The target surface sets a mixed problem. Lysine and arginine side chains give much of it a positive charge and call for acidic partners, but acidic side chains lie among them and would repel the same groups. Between the charges are small nonpolar patches and an exposed tyrosine, which suit greasy or aromatic side chains. A binder has to match each kind of surface in its proper place.

The target is a Mutator-family transposase from Candidatus Venteria ishoeyi, possibly only one domain of it. The binder is a nanobody of 120 residues. Every structure and every effect on binding described here was computed by a structure prediction model, not measured.

Target sequence: MPSSSTSSKEFARRLDSHPALKARMESILNLVEGVGNDVKKADEAERQAIEELRRMGNEVLTDWASQRLVRSEEELRVSQPKVQRSGEKKFYWHTTFGKIAIVEPVFRQPGKCFRPF

Starting nanobody: QVQLQESGGGLVQAGGSLRLSCAASGSISDIIATDWDRQAPGKQRELVATIIINGITLYADSVKGRFTISRDNAKNTVYLQMNSLKPEDTAVYYCNAFTFKWDGPPDSYWGQGTQVTVSS

Co-folded model of the target and the binder:
Amino acid sequence: MPSSSTSSKEFARRLDSHPALKARMESILNLVEGVGNDVKKADEAERQAIEELRRMGNEVLTDWASQRLVRSEEELRVSQPKVQRSGEKKFYWHTTFGKIAIVEPVFRQPGKCFRPF
Amino acid sequence: QVQLQESGGGLVQAGGSLRLSCAASGSISDIIATDWDRQAPGKQRELVATIIINGITLYADSVKGRFTISRDNAKNTVYLQMNSLKPEDTAVYYCNAFTFKWDGPPDSYWGQGTQVTVSS
């Protein structure tokens, strides 16, 4: 097996850079272990798991979109070196996991507006 | 349903600092973004700062470098640290939370506001 696995220390470091996902994983583990709210009925456990997974999906897409914006900004700087960052804009993107909040950089060159999405 | 309570406003001299708090309760797990807005007398409400669920922030140009928005998840509280205050920062400051929904438009919830007065 290739050595693509992450050590526990490396995994913890990676997770720290995604605080919403880290908090979500802790919440899911608490559900499994009964920490803070000992759910005893299977249908209630299923409902809570569905809610946690819905929130996790929202957070995954938020982090993916945020990281995609960083990469797209770097690509834009290379391909369009005259373009300058002129601000930021918040908007909400409708997804299967509800709306996600995104902070998107806005770029200017006379007569053009560039956005990654 | 989300309830928001602002605190920390007051009277301060120009150049001073204040920290505003926005404590959230209720369905707080559904919050995907929290804003601080302000409204000065006779003016329209304007966005001051935003923090989204993954910690990324946005600031109005007029406050960049002076104000910092942050969140303490353990206390379910969003803060606005306001430094180098100017008389033009005088306003009622409002906390506004946006909630995730599966269908339909997102709901937003407002606190009742806290007055910040900056004397020259």
């Amino acid at each position: 097996m290739p050595s693509s696995s992450t050590s526990s220390k490396e995994f913890a470091r990676r997770l720290d850079s995604h605080p919403a996902l880290k908090a979500r994983m802790e919440s899911i583990l608490n559900l499994v272990e009964g920490v803070g709210n000992d759910v005893k009925k299977a249908d209630e456990a299923e409902r809570q798991a569905i809610e946690e997974l819905r929130r996790m999906g929202n957070e995954v897409l938020t982090d993916w979109a945020s990281q995609r914006l960083v990469r797209s900004e770097e690509e834009l700087r290379v391909s369009q070196p005259k373009v300058q960052r002129s601000g930021e804009k918040k908007f909400y993107w409708h997804t299967t996991f509800g709306k996600i909040a995104i902070v998107e950089p806005v770029f200017r060159q006379p007569g053009k507006c560039f956005r990654p999405f | 349903q989300v309830q928001l309570q602002e605190s920390g406003g007051g009277l301060v001299q120009a150049g001073g600092s204040l920290r505003l708090s926005c404590a959230a309760s209720g369905s707080i797990s559904d919050i995907i973004a929290t804003d601080w807005d302000r409204q000065a007398p006779g003016k329209q409400r304007e966005l001051v700062a935003t923090i989204i669920i993954n910690g990324i922030t946005l600031y109005a140009d007029s406050v960049k470098g002076r104000f910092t928005i942050s969140r303490d998840n353990a206390k379910n509280t969003v803060y606005l640290q306001m430094n180098s205050l100017k008389p033009e920062d005088t306003a009622v400051y409002y906390c506004n939370a946006f909630t995730f929904k599966w269908d339909g438009p997102p709901d937003s919830y407002w606190g009742q506001g806290t007055q910040v007065t900056v004397s020259s």

Numbering runs sequentially along each chain, not by an antibody scheme. In the starting model, CDR1 of the binder placed D30 against target R55 and D35 against target K90, both as salt bridges, with I32 on Y92. In CDR2, I52, I56 and L58 covered the strand around V103, while N54 hydrogen-bonded to D63 and S66. In CDR3, F98 met Y92, F100 and W102 lay by R54 and F97, and P106 touched K99. This design was the first template; a change was carried forward only when it improved on the template of its round.

Round 1: A33W

The change A33W, in CDR1, is predicted to be severely damaging. A33 had made only slight contact with target K90, Y92 and A101. The tryptophan variant had no reliably placed interface, so its contacts cannot be read. The larger side chain may not have fitted the space available. The template stayed as it was.

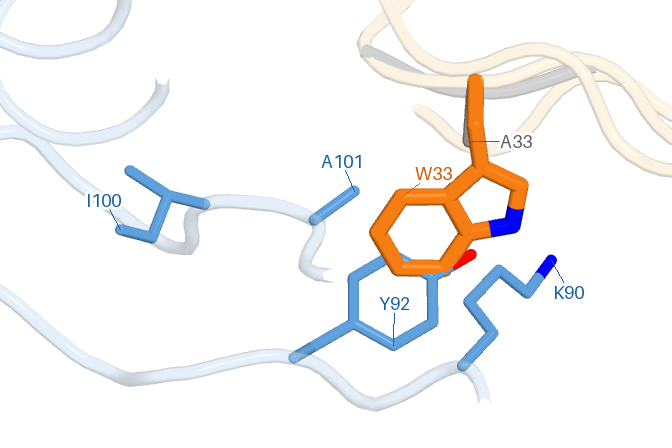
A33W laid onto the earlier design's pose, near target K90, Y92, I100 and A101, with the old side chain gray, the new one orange and the target blue. Each close-up shows one of several predicted models, with close polar atoms joined by dashes; some don't hold up in repeat predictions, and the text doesn't count them.

Round 2: D35P and F100G

Combining D35P in CDR1 with F100G in CDR3 is expected to give a far weaker binder. D35 had paired with target K90, and F100 had covered R54, R55, F97 and G98. Proline has no charge and glycine no side chain, so both contacts were probably forfeited, though the model gave no dependable pose to confirm it. The two effects cannot be separated, and the template was kept.

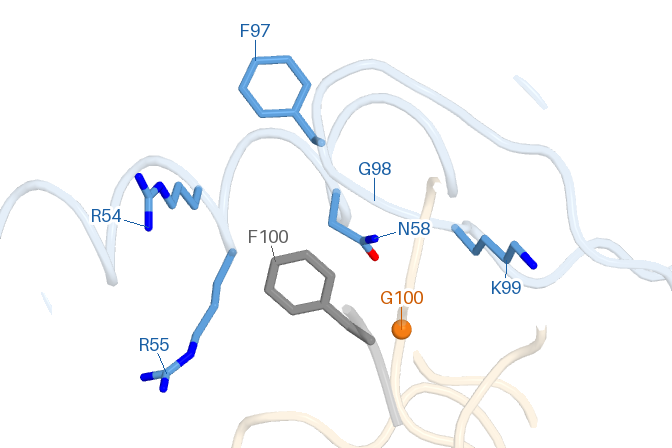
F100G laid onto the earlier design's pose, near target R54, R55, N58, F97, G98 and K99.

Round 3: F98W

F98W, in CDR3, underperformed the template in silico. The original phenylalanine lay against target Y92, one aromatic ring near another. Tryptophan is also aromatic, so the loss may reflect its size, but the interface was too uncertain to show this. F98 was retained.

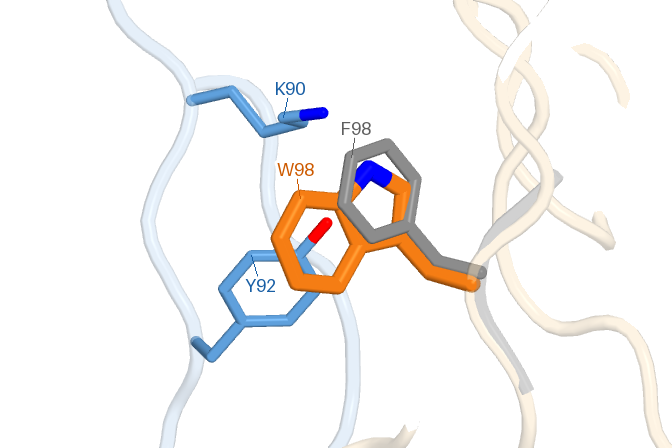
F98W beside target K90 and Y92.

Round 4: T50E and G104F

T50E in CDR2, made together with G104F in CDR3, is predicted to weaken binding greatly. T50 had touched target K90, and G104 had only grazed K99. A glutamate near a lysine looks favorable by charge alone, so the result is not explained by the earlier contacts, and the new ones were not resolved. Neither change was kept.

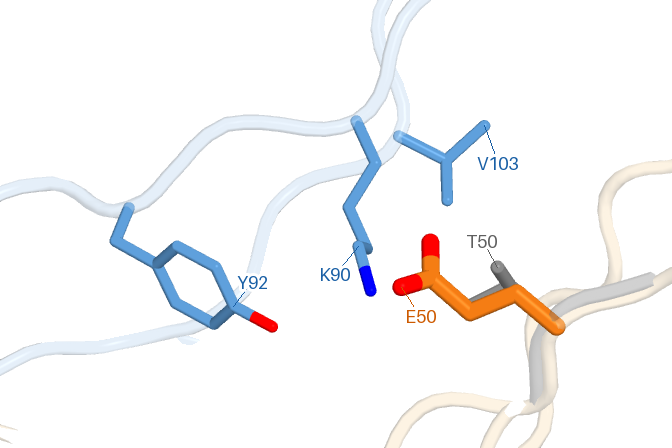
T50E laid onto the earlier design's pose, near target K90, Y92 and V103.

Round 5: S29D and A33L

With S29D and A33L, both in CDR1, the nanobody is expected to be a much weaker binder. S29 had rested on target R55, where an added acid might have been welcome, while A33 sat lightly by K90, Y92 and A101. The variant's interface could not be placed with confidence, so the cause remains open. The template did not change.

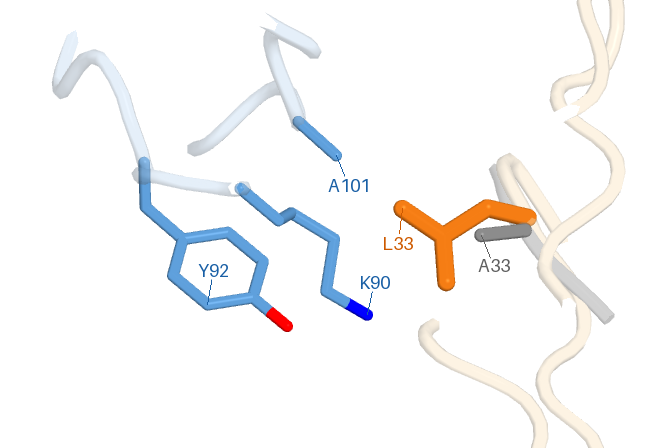
A33L near target K90, Y92 and A101.

Round 6: I32F and N54D

The pair I32F, in CDR1, and N54D, in CDR2, is predicted to be highly damaging. I32 had covered target Y92; N54 had touched T62 and hydrogen-bonded to D63 and S66. Aspartate at 54 would bring a negative charge towards the acidic D63, a plausible source of repulsion. No trustworthy pose emerged, however, and the share due to I32F is unknown. Both original residues stayed.

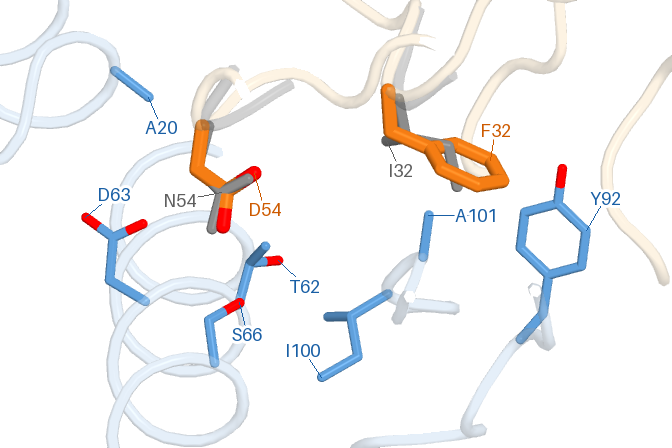
N54D and I32F laid onto the earlier design's pose, near target A20, T62, D63, S66, Y92, I100 and A101.

Round 7: F100W and P105E

F100W and P105E, both in CDR3, together outperformed the template in silico. F100 had lain on target R54, R55, F97 and G98. W100 kept the two arginines, added N58 and formed a hydrogen bond to the backbone of F97. P105 had scarcely met K99, whereas E105 formed a salt bridge with it. The opposite charges probably helped, but the pair was not split. S29 lost its contact with R55. Both changes entered the template.

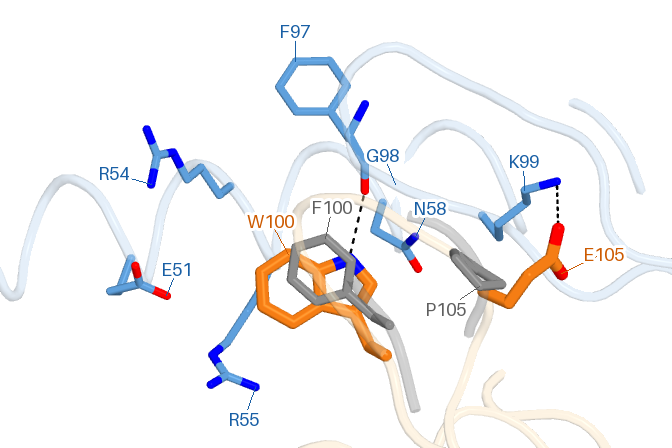
F100W and P105E near target E51, R54, R55, N58, F97, G98 and K99.

Round 8: L58I

L58I, in CDR2, is expected to be a weaker binder. Leucine and isoleucine touched the same target residues: E88, K89, K90 and V103. The contact list therefore does not account for the loss; a difference in side-chain shape is possible. L58 was restored.

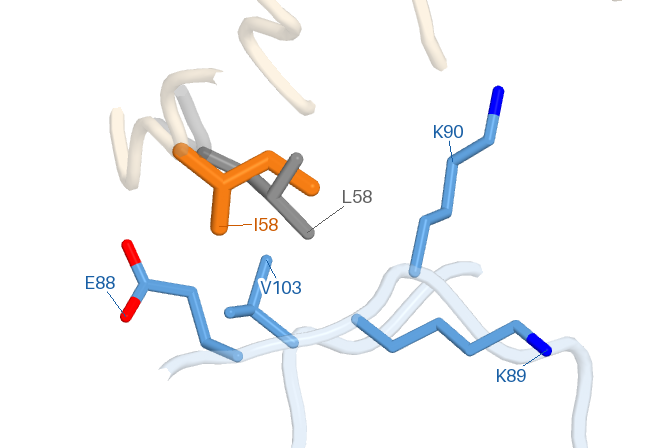
L58I near target E88, K89, K90 and V103.

Round 9: D30G and I32F

D30G and I32F, both in CDR1, are together predicted to weaken binding severely. D30 had formed a salt bridge with target R55, and G30 barely reached that residue. F32 kept the contact with Y92 and added A101, while binder I52 gained I102. These gains did not offset the deficit, which probably owes something to the missing negative charge. The template was unchanged.

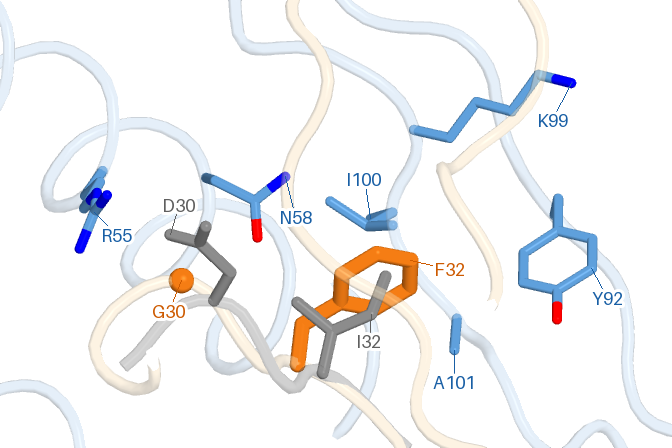
I32F and D30G near target R55, N58, Y92, K99, I100 and A101.

Round 10: I52W

The single change I52W, in CDR2, is predicted to be strongly damaging. I52 had covered target A101 and V103, two modest nonpolar side chains. Tryptophan is also largely nonpolar but much bulkier, so crowding is a reasonable suspicion, although its contacts could not be assigned. Isoleucine was kept.

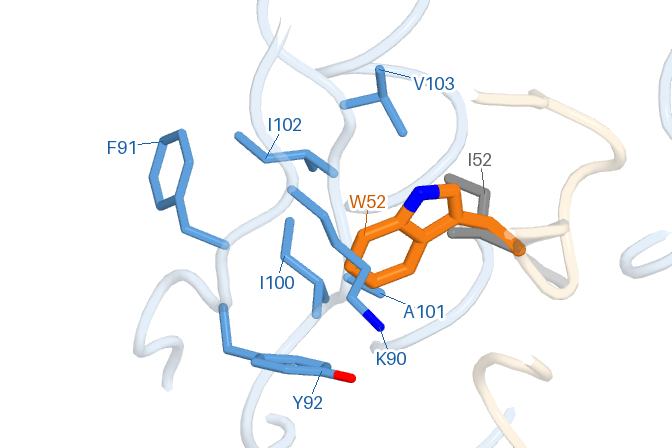
I52W laid onto the earlier design's pose, near target K90, F91, Y92, I100, A101, I102 and V103.

Round 11: A33W and T50S

A33W in CDR1, now made with T50S in CDR2, is expected to be a stronger binder than the template. W33 covered target Y92, K99 and A101, where A33 had only skimmed Y92 and A101. S50 hydrogen-bonded to K90, which T50 had merely touched. The broad aromatic surface may have paid for the contacts that I32 and F98 lost with Y92. A33W had failed alone in the starting design, but CDR3 had since changed as well, so T50S cannot be given sole credit for the reversal. Both changes were carried forward.

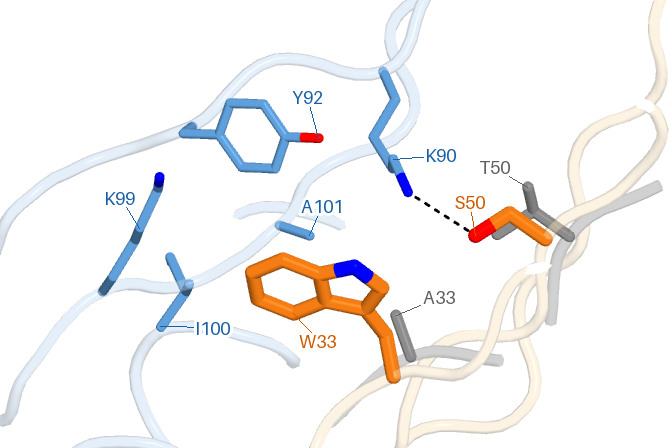
A33W and T50S near target K90, Y92, K99, I100 and A101.

Round 12: S50N and K101D

S50N, in CDR2, and K101D, in CDR3, together underperformed by a wide margin in silico. S50 had hydrogen-bonded to target K90, and K101 had made slight contact with G98. Asparagine is polar too, but larger than serine. With two changes and no settled interface, the cause cannot be assigned. The template kept S50 and K101.

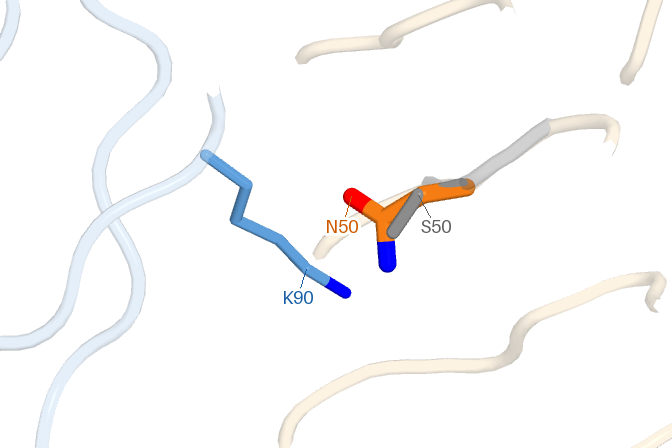
S50N laid onto the earlier design's pose, beside target K90.

Round 13: T57W and L58N

Changing neighboring CDR2 residues, T57W and L58N, is predicted to be very damaging. T57 had lightly touched target E88 and V103; L58 had covered E88, K89, K90 and V103. Asparagine would offer V103 a polar side chain in place of a greasy one, a likely handicap, but T57W may also have contributed. The variant's contacts were unresolved, and neither change was kept.

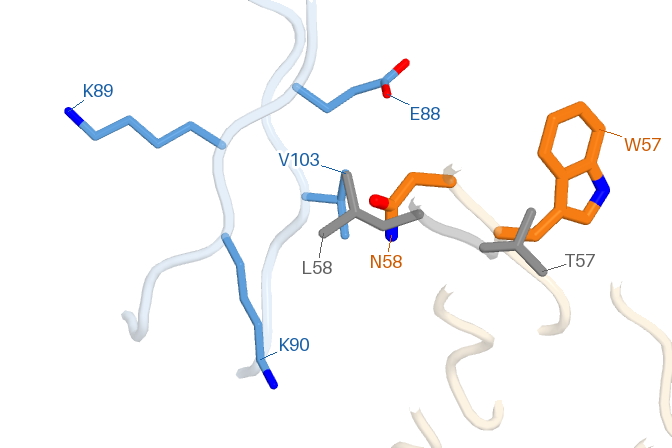
L58N and T57W near target E88, K89, K90 and V103.

Round 14: S29W

S29W, in CDR1, is predicted to be advantageous. S29 no longer had a steady partner on the target, whereas W29 settled on P19, A20 and A23. A large nonpolar surface plausibly suits that small nonpolar patch. Binder I52 also gained V103, while N54 lost its hydrogen bond to D63. As the only change made, S29W accounts for the predicted gain, and it joined the template.

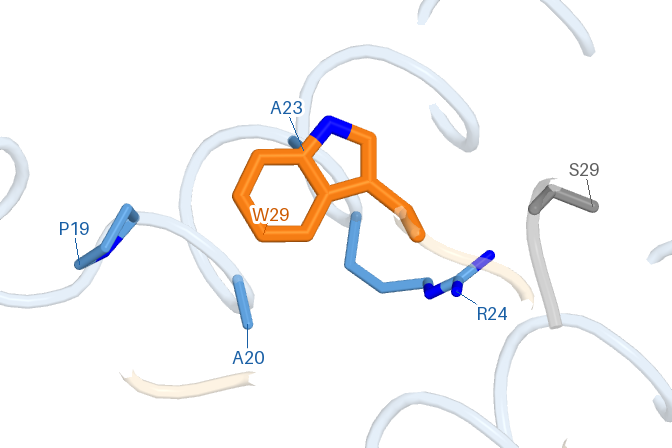
S29W near target P19, A20, A23 and R24, with the old binder laid onto the new pose.

Round 15: W33A and E105P

Returning two positions to their starting residues, W33A in CDR1 and E105P in CDR3, is expected to weaken the binder greatly. A33 only brushed target K90, Y92 and A101, and P105 lost the salt bridge with K99. I32, F98 and P106 moved onto Y92, but W29 let go of P19 and A20. Loss of both aromatic surface and negative charge fits the result, without ranking the two. The template stood.

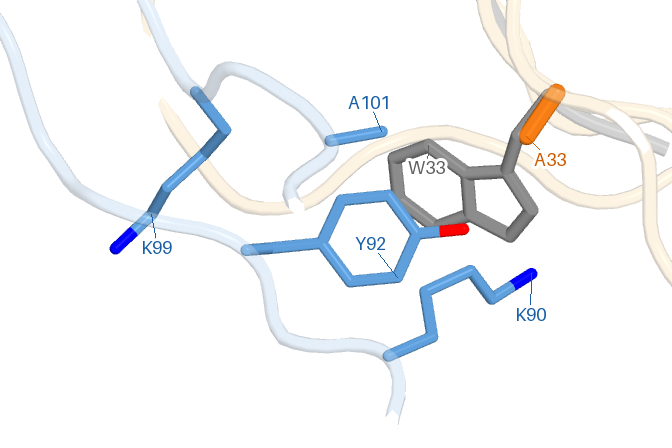
W33A near target K90, Y92, K99 and A101.

Round 16: N54L and E105Q

N54L, in CDR2, with E105Q, in CDR3, is predicted to be severely damaging. N54 had touched target T62 and hydrogen-bonded to S66; E105 had paired with K99. Leucine cannot hydrogen-bond through its side chain, and glutamine carries no charge, so either substitution could have hurt. The interface was not predicted clearly enough to tell. Both were dropped.

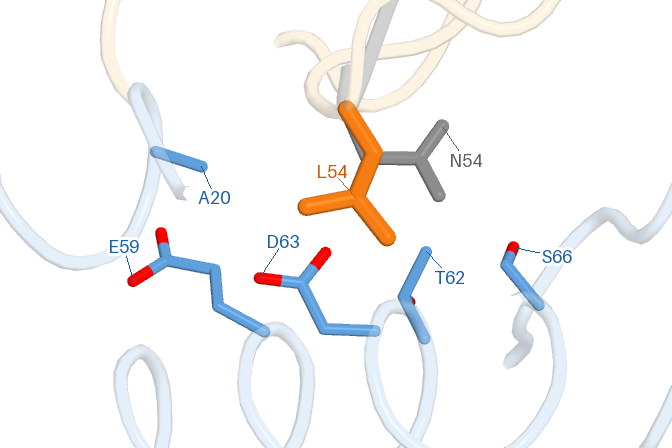
N54L laid onto the earlier design's pose, near target A20, E59, T62, D63 and S66.

Round 17: D30E

D30E, in CDR1, fell far below the template in silico. E30 preserved the salt bridge with target R55, but W29 lost P19, A20 and A23. New hydrogen bonds arose from the backbones of W29 and Y59 to R55 and E88, and from N54 to D63. Glutamate's extra length may have disturbed the neighboring tryptophan. D30 was retained.

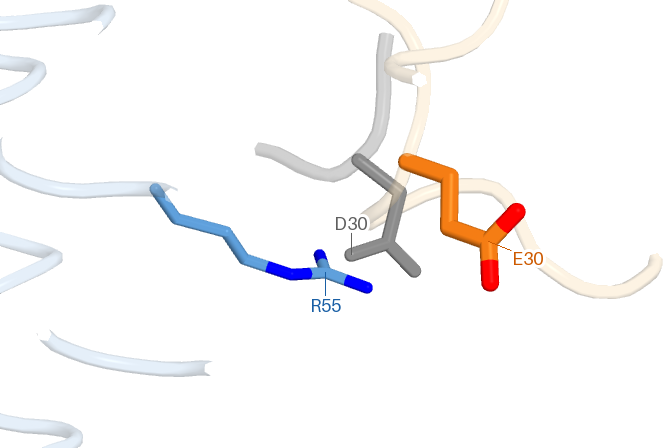
D30E beside target R55.

Round 18: S50Y and I53V

The CDR2 pair S50Y and I53V is expected to be a weaker binder. Y50 covered target K90, A101 and V103, replacing a hydrogen bond to K90, while V53 merely grazed A20 and T62. N54 regained D63 but lost T62, I52 lost V103, and E105 no longer packed against K99. Tyrosine's bulk may have displaced its neighbors, though I53V could share the blame. The template was kept.

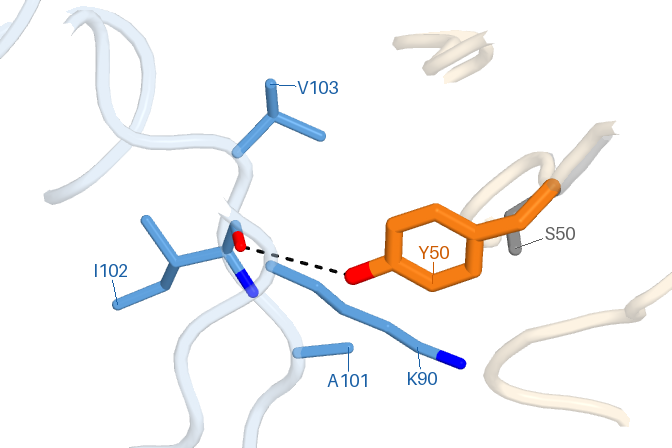
S50Y near target K90, A101, I102 and V103.

Round 19: I53L and L58Y

I53L and L58Y, both in CDR2, are together predicted to be highly damaging. L53 kept target A20 and added E59; Y58 held E88, K90 and V103, and the Y59 backbone gained a hydrogen bond to E88. Yet W29 lost P19, A20 and A23. That loss fits the outcome, but which change caused it is unclear. Neither was carried forward.

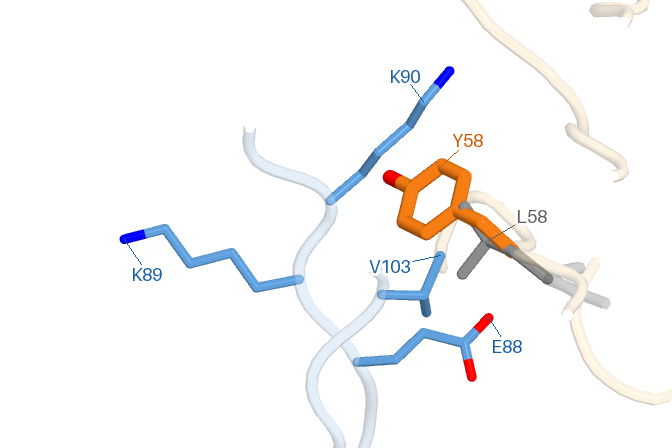
L58Y near target E88, K89, K90 and V103.

What this target wants from a binder

The best design overall was the template formed in round 14, carrying S29W, A33W, T50S, F100W and P105E. It is predicted to bind far better than the starting nanobody.

Final nanobody: QVQLQESGGGLVQAGGSLRLSCAASGSIWDIIWTDWDRQAPGKQRELVASIIINGITLYADSVKGRFTISRDNAKNTVYLQMNSLKPEDTAVYYCNAFTWKWDGEPDSYWGQGTQVTVSS

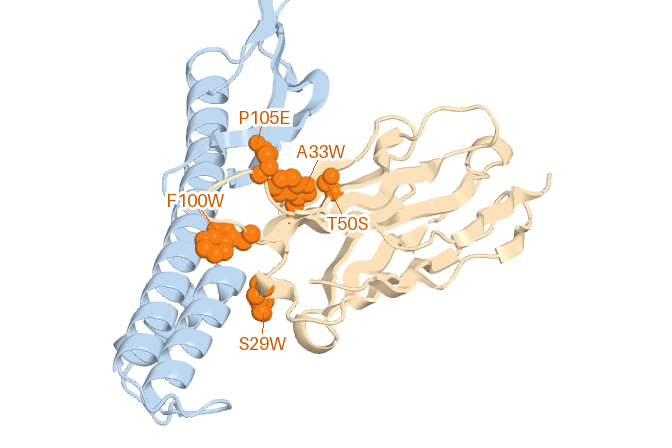
The whole final complex, target pale blue and binder pale orange, with the side chains that differ from the start shown as orange spheres.

In CDR1, the predictions favor tryptophan at 29, over target P19, A20 and A23. They favor aspartate at 30, facing R55; glutamate kept that salt bridge and still fared far worse. Tryptophan at 33 suits Y92, K99 and A101, but only in the altered setting, since alone in the starting design it was damaging. D35 supplies a negative charge to K90, although it was tested only alongside another change.

In CDR2, a small hydroxyl residue at 50 fits beside K90: the glutamate, asparagine and tyrosine variants all lost, each with a partner change. I52 is better left as isoleucine than enlarged to tryptophan. L58 is preferred over isoleucine, for reasons the contacts do not show. N54 is best kept polar and uncharged, near T62 and S66, though its variants were also tested in pairs. Preferences at 53 remain unresolved.

In CDR3, tryptophan at 100, by R54 and R55, and glutamate at 105, by K99, were favorable as a pair; their separate worth is unknown. F98 is favored over tryptophan.

The predictions therefore favor acids placed precisely against R55, K90 and K99, and aromatic bulk over the P19 to A23 patch and around Y92. They advise against assuming that any added acid or larger ring will help, and against changes that dislodge W29 from its patch.